# Side-chain swaps in a nanobody designed against holo-[acyl-carrier-protein] synthase

The starting design is a 125-residue nanobody modelled against holo-[acyl-carrier-protein] synthase from Actinomycetota. All structures and outcomes here are computed predictions, untested by experiment.

Target sequence: MIRGIGVDAVDIERFRTSLGRTPSMRGRLFTEQELADVAEQVDQVRSLAARFAAREAVMKAMGLGLGAFGFHEVWVSRSTSGAPLLHVTGRAAELAVDRGITSWHLSLTHTDLVAIAYVVAE

Starting nanobody: EVQLVESGGGLVQPGGSLRLSCAASGFTDGFIYTAWFRQAPGKEREGVSGISVFSGSTYYADSVKGRFTISSDNAKNTVYLQMNSLRPEDTAVYYCARTPNIGTSLVNPDAWDYWGKGTLVTVSS

Modelled complex:
């Protein structure tokens, strides 16, 4: 039973400008694992924007107001096939349990301009 | 010195429209969210709408969904609240707020670090 759906879109150049203005923001928004996962990419910003969008999409899927949990409590990893996997921990996990959510599904995509995350909570 | 300045408040009849502006200056640290709060006489300050600086994602209190639209112009470092179909219960002082913190909430004004001085919106016939 679908408990929620969330979608978020991030303007990649807006995101790049925002990160460039505040270098410490990378560590504030993303886990060390996420930063490591994108470290070898020529342009990391597209992948980071998609991971930010994933957090926003999780908030929307749970029907939560903005900023209901810490950004390190939700993160994205890669499966062995390269598919993105969503991890929900801490307070975010507690909120999910309270809402009857037992599993998460994630899809990410981007163009040159926009990164998009789709999240389904079951 | 960090500063948030609201403008665009005023007196309007029910069913009318207003656009509020929140101009930010002096902010050197990154911010994720800017939000509008309001406080009616005799009531606690309540969250109205928020927007993410990084994604442009928008958030609305149920009482204003479909009537209010939040937007931003990052080049001008300004956030707008377009208020349509105004009702007498929308009468309040409207404040914009920012926080550098992660994990904040529209339902908890104490989680927001920087506030403007407010702009009065009065909706009456």
């Amino acid at each position: 039973m679908i408990r929620g759906i969330g979608v978020d879109a991030v303007d990649i150049e807006r995101f790049r400008t925002s990160l460039g203005r505040t270098p410490s923001m990378r560590g504030r928004l993303f886990t060390e694992q996420e930063l490591a996962d994108v470290a070898e990419q020529v342009d990391q910003v597209r992948s980071l924007a998609a991971r930010f969008a994933a957090r926003e999409a999780v908030m929307k899927a749970m029907g939560l107001g903005l900023g209901a949990f810490g950004f390190h409590e939700v993160w994205v990893s890669r499966s062995t096939s390269g598919a993105p996997l969503l991890h929900v921990t801490g307070r975010a996990a507690e909120l999910a349990v309270d809402r009857g959510i037992t599993s998460w599904h994630l899809s990410l995509t981007h163009t040159d301009l926009v990164a998009i995350a789709y999240v389904v909570a079951e | 010195e960090v500063q948030l300045v609201e403008s665009g408040g005023g007196l309007v009849q029910p069913g009318g429209s207003l656009r509020l502006s929140c101009a930010a200056s002096g902010f050197t640290d990154g911010f994720i969210y800017t939000a509008w709060f309001r406080q009616a006489p005799g009531k606690e300050r309540e969250g109205v709408s928020g927007i993410s600086v990084f994604s442009g994602s928008t958030y609305y209190a149920d009482s204003v969904k479909g009537r209010f639209t939040i937007s931003s112009d990052n080049a001008k470092n300004t956030v707008y609240l377009q208020m349509n179909s105004l009702r007498p219960e929308d009468t309040a002082v409207y404040y914009c707020a920012r926080t550098p913190n992660i994990g904040t909430s529209l339902v908890n004004p104490d989680a927001w670090d920087y506030w403007g001085k407010g702009t009065l919106v009065t909706v009456s016939s």

Numbering is sequential along each chain, rather than by an antibody scheme. In CDR2, F54 lies against a largely nonpolar helical surface that includes target F15, M25, L29 and F52, and CDR1's I32 packs alongside. Binder Y33 and Y59 hydrogen-bond to target E56 and pack against target L66. CDR3 reaches target R28 and the L66–F71 stretch, while framework S72 and N74 hydrogen-bond to target R14.

## Trial 1: S52N, Y59K, N101K

These swaps are predicted to diminish binding. The model cannot place the variant confidently, so its contacts are unknown. Lysine removes the ring and hydroxyl with which Y59 met target L66 and E56, a plausible cost, although the other swaps may contribute.

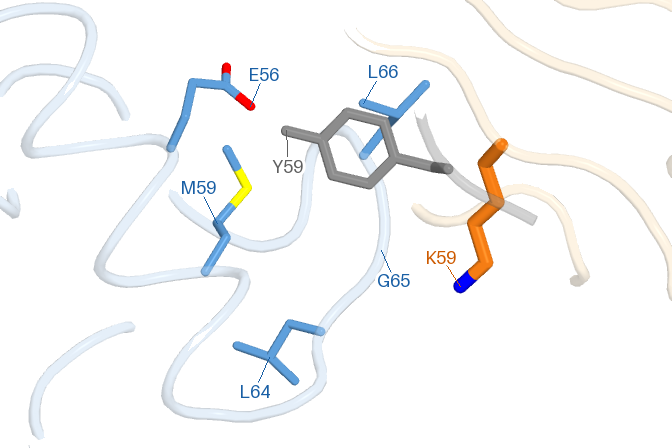
Y59K near target E56 and L66, with the old side chain gray, the new one orange and target residues blue. The close-ups each come from a single predicted structure, whose polar contacts are dashed; the text goes by what most predictions agree on, which may be fewer bonds.

## Trial 2: F31R, S55G

This variant is expected to be a weaker binder than the start. Its pose is uncertain. CDR1's F31 only grazes target M25, whereas CDR2's S55 packs against target V10 and F52. Glycine would give up that packing and may loosen the loop.

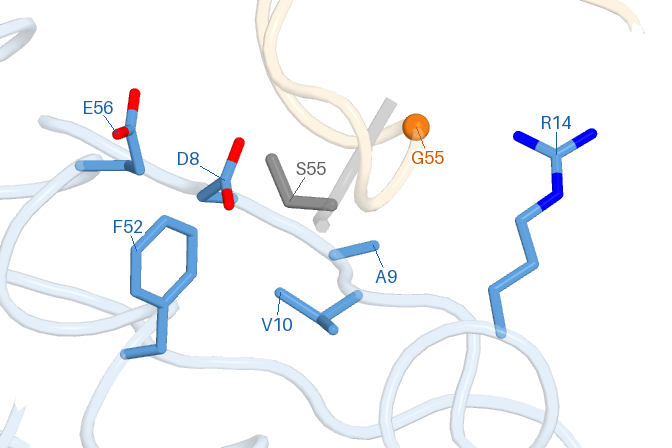
S55G beside target V10 and F52.

## Trial 3: I102D, T104V

This CDR3 pair is predicted to boost binding, and becomes the best design so far. D102 still packs against target F71 but leaves G70, while V104 loses a backbone hydrogen bond to target G67. These contacts do not explain the gain, though aspartate may suit the neighborhood of positively charged target R28.

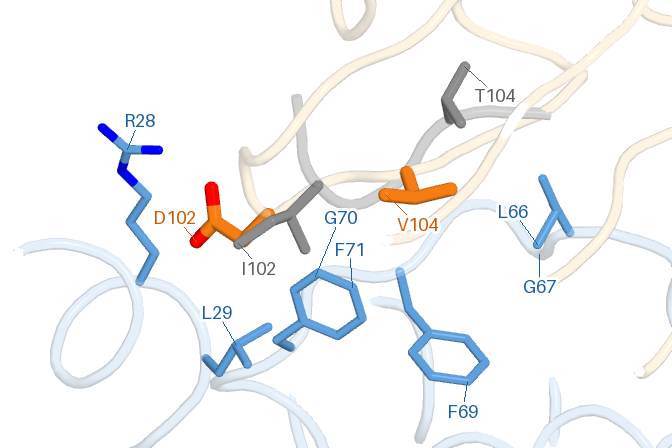
I102D and T104V near target R28, G67 and F71.

## Trial 4: S52D, S55R, S105A

The variant is predicted to bind far worse, and has no reliable pose. In the best design so far, S52 and S55 both hydrogen-bond to target E56, and S55 also to target D8. Aspartate could repel E56, and arginine may be too long for the site. CDR3's S105 has only marginal contacts to lose.

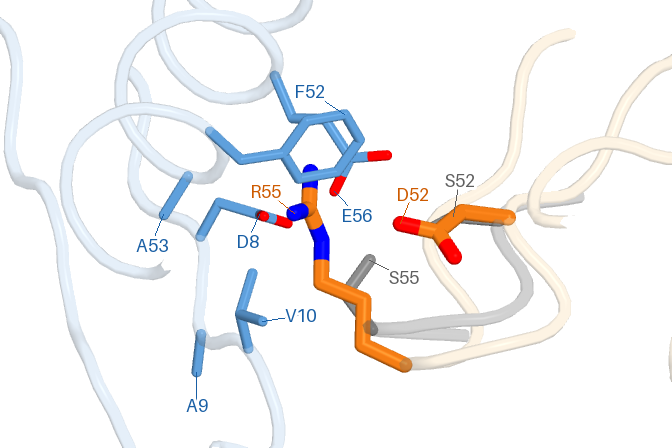
S55R and S52D, laid onto the earlier design's pose, near target D8 and E56.

## Trial 5: S52Q, D102Y, L106P

By the model, this combination is much less likely to bind. No dependable pose emerges. Glutamine may not reproduce serine's short hydrogen bond to target E56, tyrosine adds bulk beside target F71, and proline could distort CDR3 even though L106 makes no lasting contact.

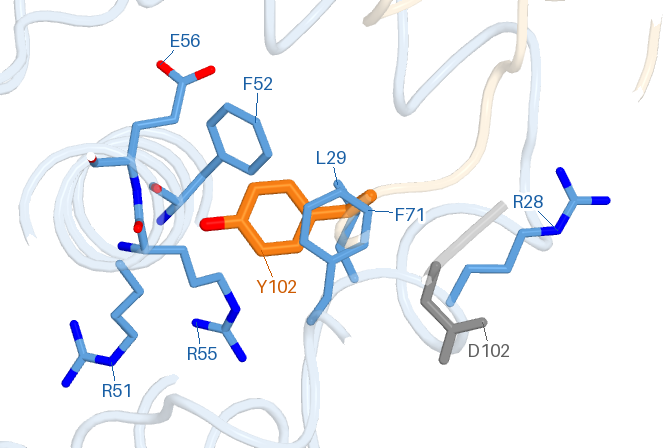
D102Y, laid onto the earlier design's pose, near target R28 and F71.

## Trial 6: S55D, Y59F, P100S

These swaps are predicted to be strongly deleterious, leaving the placement unresolved. Aspartate puts a negative charge where S55 bonded to the acidic target residues D8 and E56, making repulsion a likely cause. Y59F, near target L66, and P100S, near target R28, cannot be judged separately.

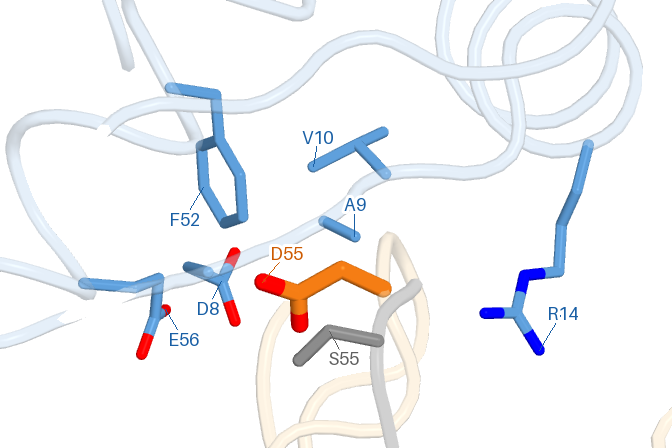
S55D near target D8 and E56.

## Trial 7: D29Q, P100E

A weaker binder is expected from this pair. Neutral glutamine loses the salt bridge from CDR1's D29 to target R21, and binder Y59 no longer packs on target G65. E100 gains a backbone hydrogen bond to target R28, apparently too little to compensate.

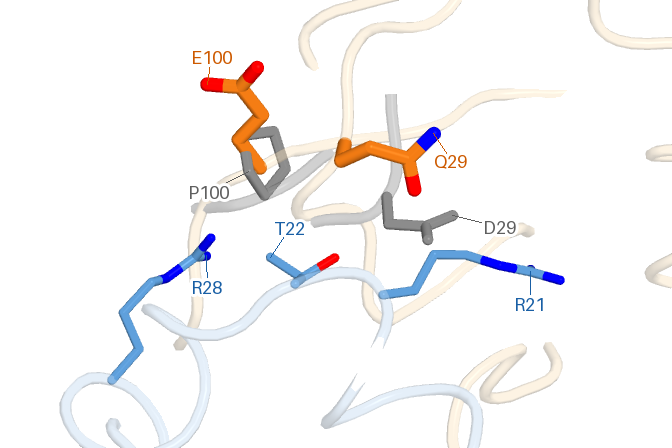
D29Q and P100E near target R21 and R28, with the old binder laid onto the new pose.

## Trial 8: F31W, S55R

Predicted binding diminishes sharply, and the pose is indeterminate. Arginine might seem a match for target D8 and E56, yet both variants carrying it fare badly. Position 55 may have room only for a small side chain, though the larger W31 could also interfere near target M25.

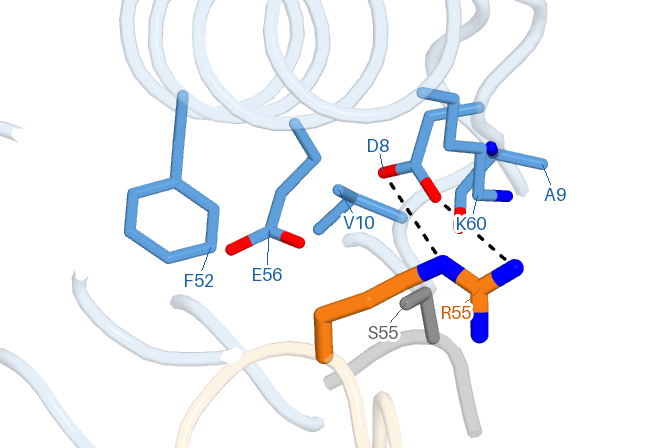
S55R near target D8, V10 and E56.

## Trial 9: S52I, F54V, G103V

This set is predicted to be beneficial and is carried forward. I52 trades a hydrogen bond to target E56 for packing against target F52 and L66. The smaller V54 retains target F15, S18, M25 and F52 but loses R14 and a backbone bond to D11. V103 adds packing on target F69. Binder Y33 and S57 also lose hydrogen bonds, so improved nonpolar fit seems to outweigh the polar losses.

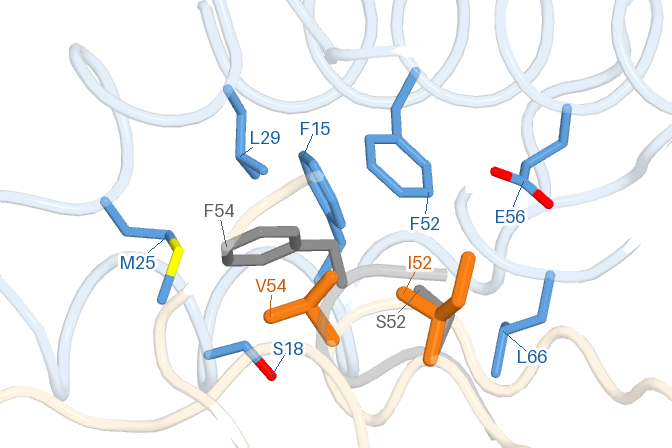
F54V and S52I among target F15, M25, F52 and L66, with the old binder laid onto the new pose.

## Trial 10: V54L, P100Q, D102Y

These swaps are predicted to bind worse than the best design so far. L54 reaches target L19 and L29 but leaves target F52. Q100 loses the backbone bond to target R28, and Y102 moves from target F71 to R28. Contacts gained by binder I32 and N74 apparently do not offset leaving those aromatic residues.

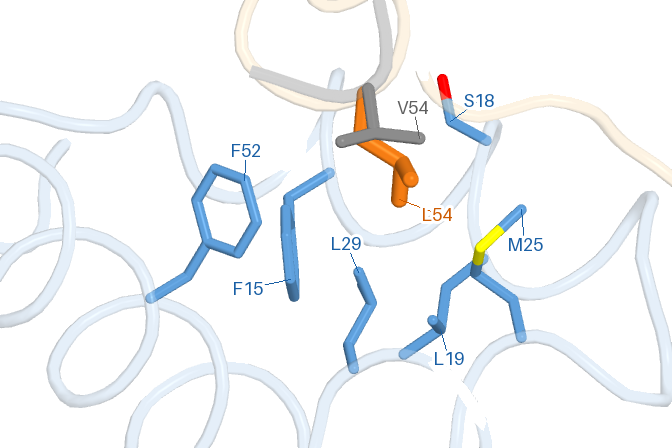
V54L among target F15, L19, L29 and F52.

## Trial 11: V53L, P100T, N101R

A stronger binder is expected, and this becomes the best design so far. L53 gains a backbone hydrogen bond to target R14, T100 keeps one to target R28, and R101 only brushes R28. Elsewhere, binder D102 forms a salt bridge with R28 and N74 a backbone bond to target R21. The benefit may therefore come from how the loops settle.

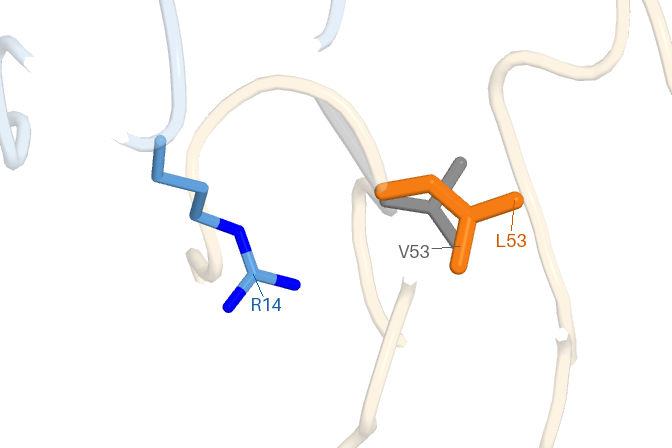
V53L beside target R14.

## Trial 12: L53H, V104K

The model makes this variant far less likely to bind. Both positions keep their backbone bonds, to target R14 and G67 respectively, but K104 loses valine's packing on target L66. Binder D29 takes over the R28 salt bridge from D102, and Y59 loses its bond to target E56. Lysine probably suits the nonpolar L66 surface poorly, although histidine may share responsibility.

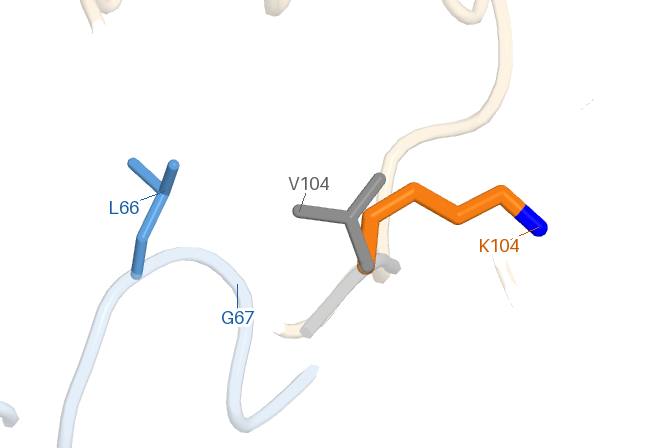
V104K beside target L66 and G67.

## Trial 13: T34A, Y59F

This pair is predicted to bind better and is kept. Position 34 has no persistent target contact before or after. F59 still packs on target G65 and L66 but loses target M59 and the hydrogen bond to E56, which binder S55 and S57 now engage. Binder V54 gains target L29, while D102 loses its salt bridge. The serines may make the tyrosine hydroxyl dispensable.

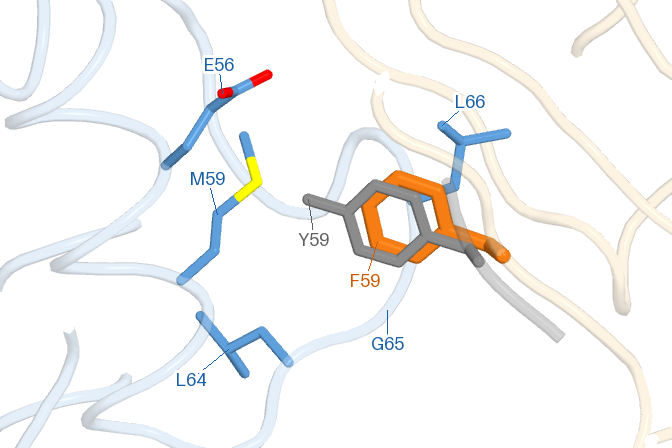
Y59F near target E56, G65 and L66.

## Trial 14: Y33T, S105W, W112H

A large drop in binding is predicted. T33 loses tyrosine's packing on target L66, G67 and F71, and H112 loses tryptophan's on L66. Binder I52, D102 and V103 also shed contacts, while W105 gains only target G67. Stripping large aromatics from around L66 probably undermines this part of the interface.

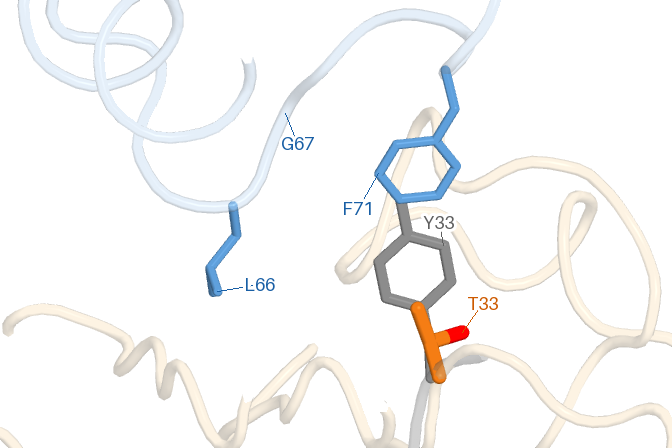
Y33T near target L66, G67 and F71.

## Trial 15: V54I, F59Y, V103I

These conservative swaps are predicted to be deleterious. I54 loses target M25, but Y59 regains its bond to target E56, I103 adds target G70, and binder D102 recovers its salt bridge. The contacts do not readily account for the decline.

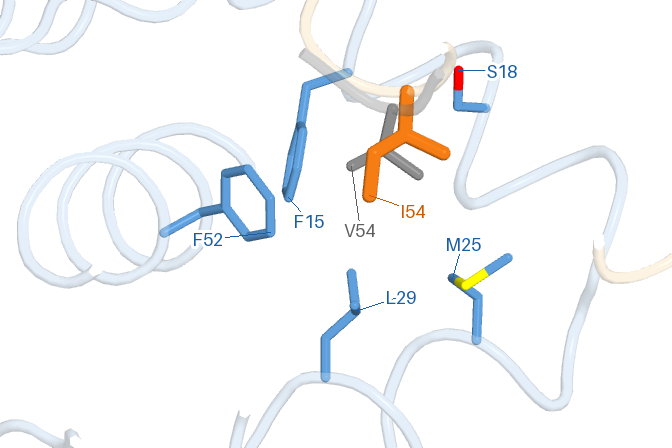
V54I among target F15, M25, L29 and F52.

## Trial 16: I32F, I52Y, G56V

This variant is expected to be a much weaker binder. F32 adds target L29 and V56 packs on target R14, but binder L53 loses its backbone bond to R14. Y52 leaves target F52 and E56 for target M59, F71 and the G67 backbone, while retaining L66. The added bulk may displace CDR2 despite creating new contacts.

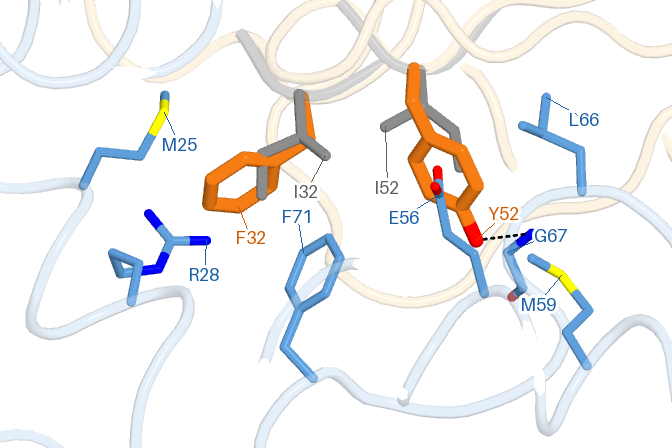
I52Y and I32F near target M25, L66 and F71.

## Trial 17: G50L, F59M

The predicted effect is neutral, and the swaps are not kept. Binder M59 packs on target G65 and L66 as phenylalanine did, suggesting that a ring is not essential. L50 gains target L66 as binder Y33, V104 and L106 lose it, apparently just redistributing the packing.

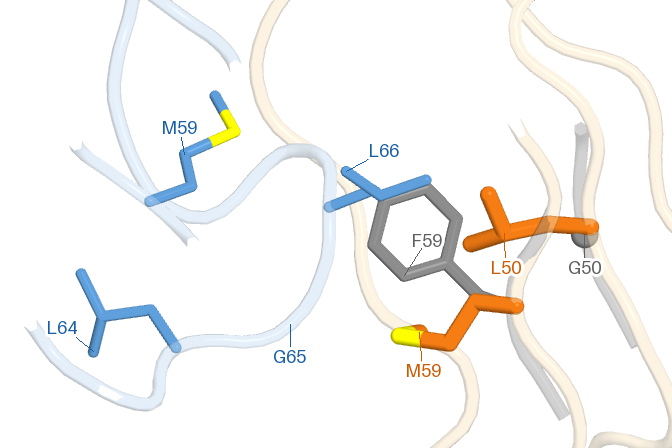
F59M and G50L near target G65 and L66.

## Trial 18: I32T, Y33F, F59Y

Predicted binding is about unchanged, so the best design so far stands. T32 keeps target F71 but loses M25 and R28, while Y59 adds packing on target M59. F33 retains all of tyrosine's packing, suggesting that the ring matters more than the hydroxyl.

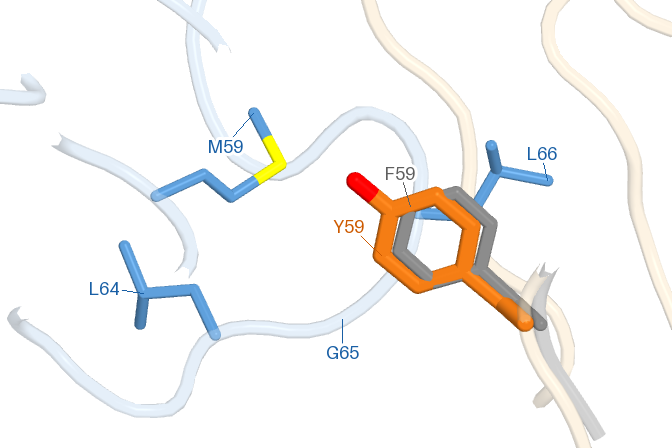
F59Y near target M59, G65 and L66.

## The final design

The overall best comes from trial 13 and carries T34A, S52I, V53L, F54V, Y59F, P100T, N101R, I102D, G103V and T104V. It has a confidently modelled interface and is predicted to bind far better than the start.

Final nanobody: EVQLVESGGGLVQPGGSLRLSCAASGFTDGFIYAAWFRQAPGKEREGVSGIILVSGSTFYADSVKGRFTISSDNAKNTVYLQMNSLRPEDTAVYYCARTTRDVVSLVNPDAWDYWGKGTLVTVSS

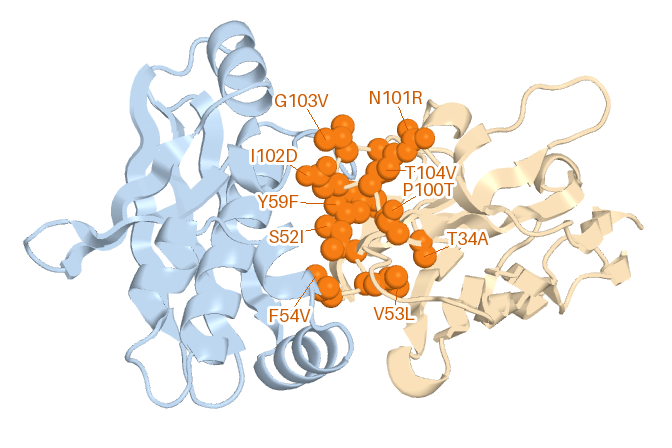
The final complex, with the target pale blue, the binder pale orange and side chains that differ from the start as orange spheres.

## What this target wants from a binder

Because swaps came in groups, preferences at single positions are inferences. The predictions favor nonpolar cover for target L66 and its neighbors through F71, supplied by aromatic binder residues at 33 and 112, valines at 103 and 104, and L106. Position 59 accepts phenylalanine, tyrosine or methionine, depending on context.

In CDR2, they favor isoleucine at 52 and compact valine at 54 against target F52 and the adjoining helical surface, with serines at 55 and 57 bonding to target E56. Binder L53 and T100 engage target R14 and R28 through backbone hydrogen bonds, and aspartate at 102 sits against target F71.

The predictions argue against charged residues or glycine at 55, tyrosine or larger-than-serine polar residues at 52, tyrosine at 102, lysine at 59 or 104, and shrinking the aromatics at 33 and 112 together. Extra bulk or a restored hydrogen bond does not by itself improve predicted binding.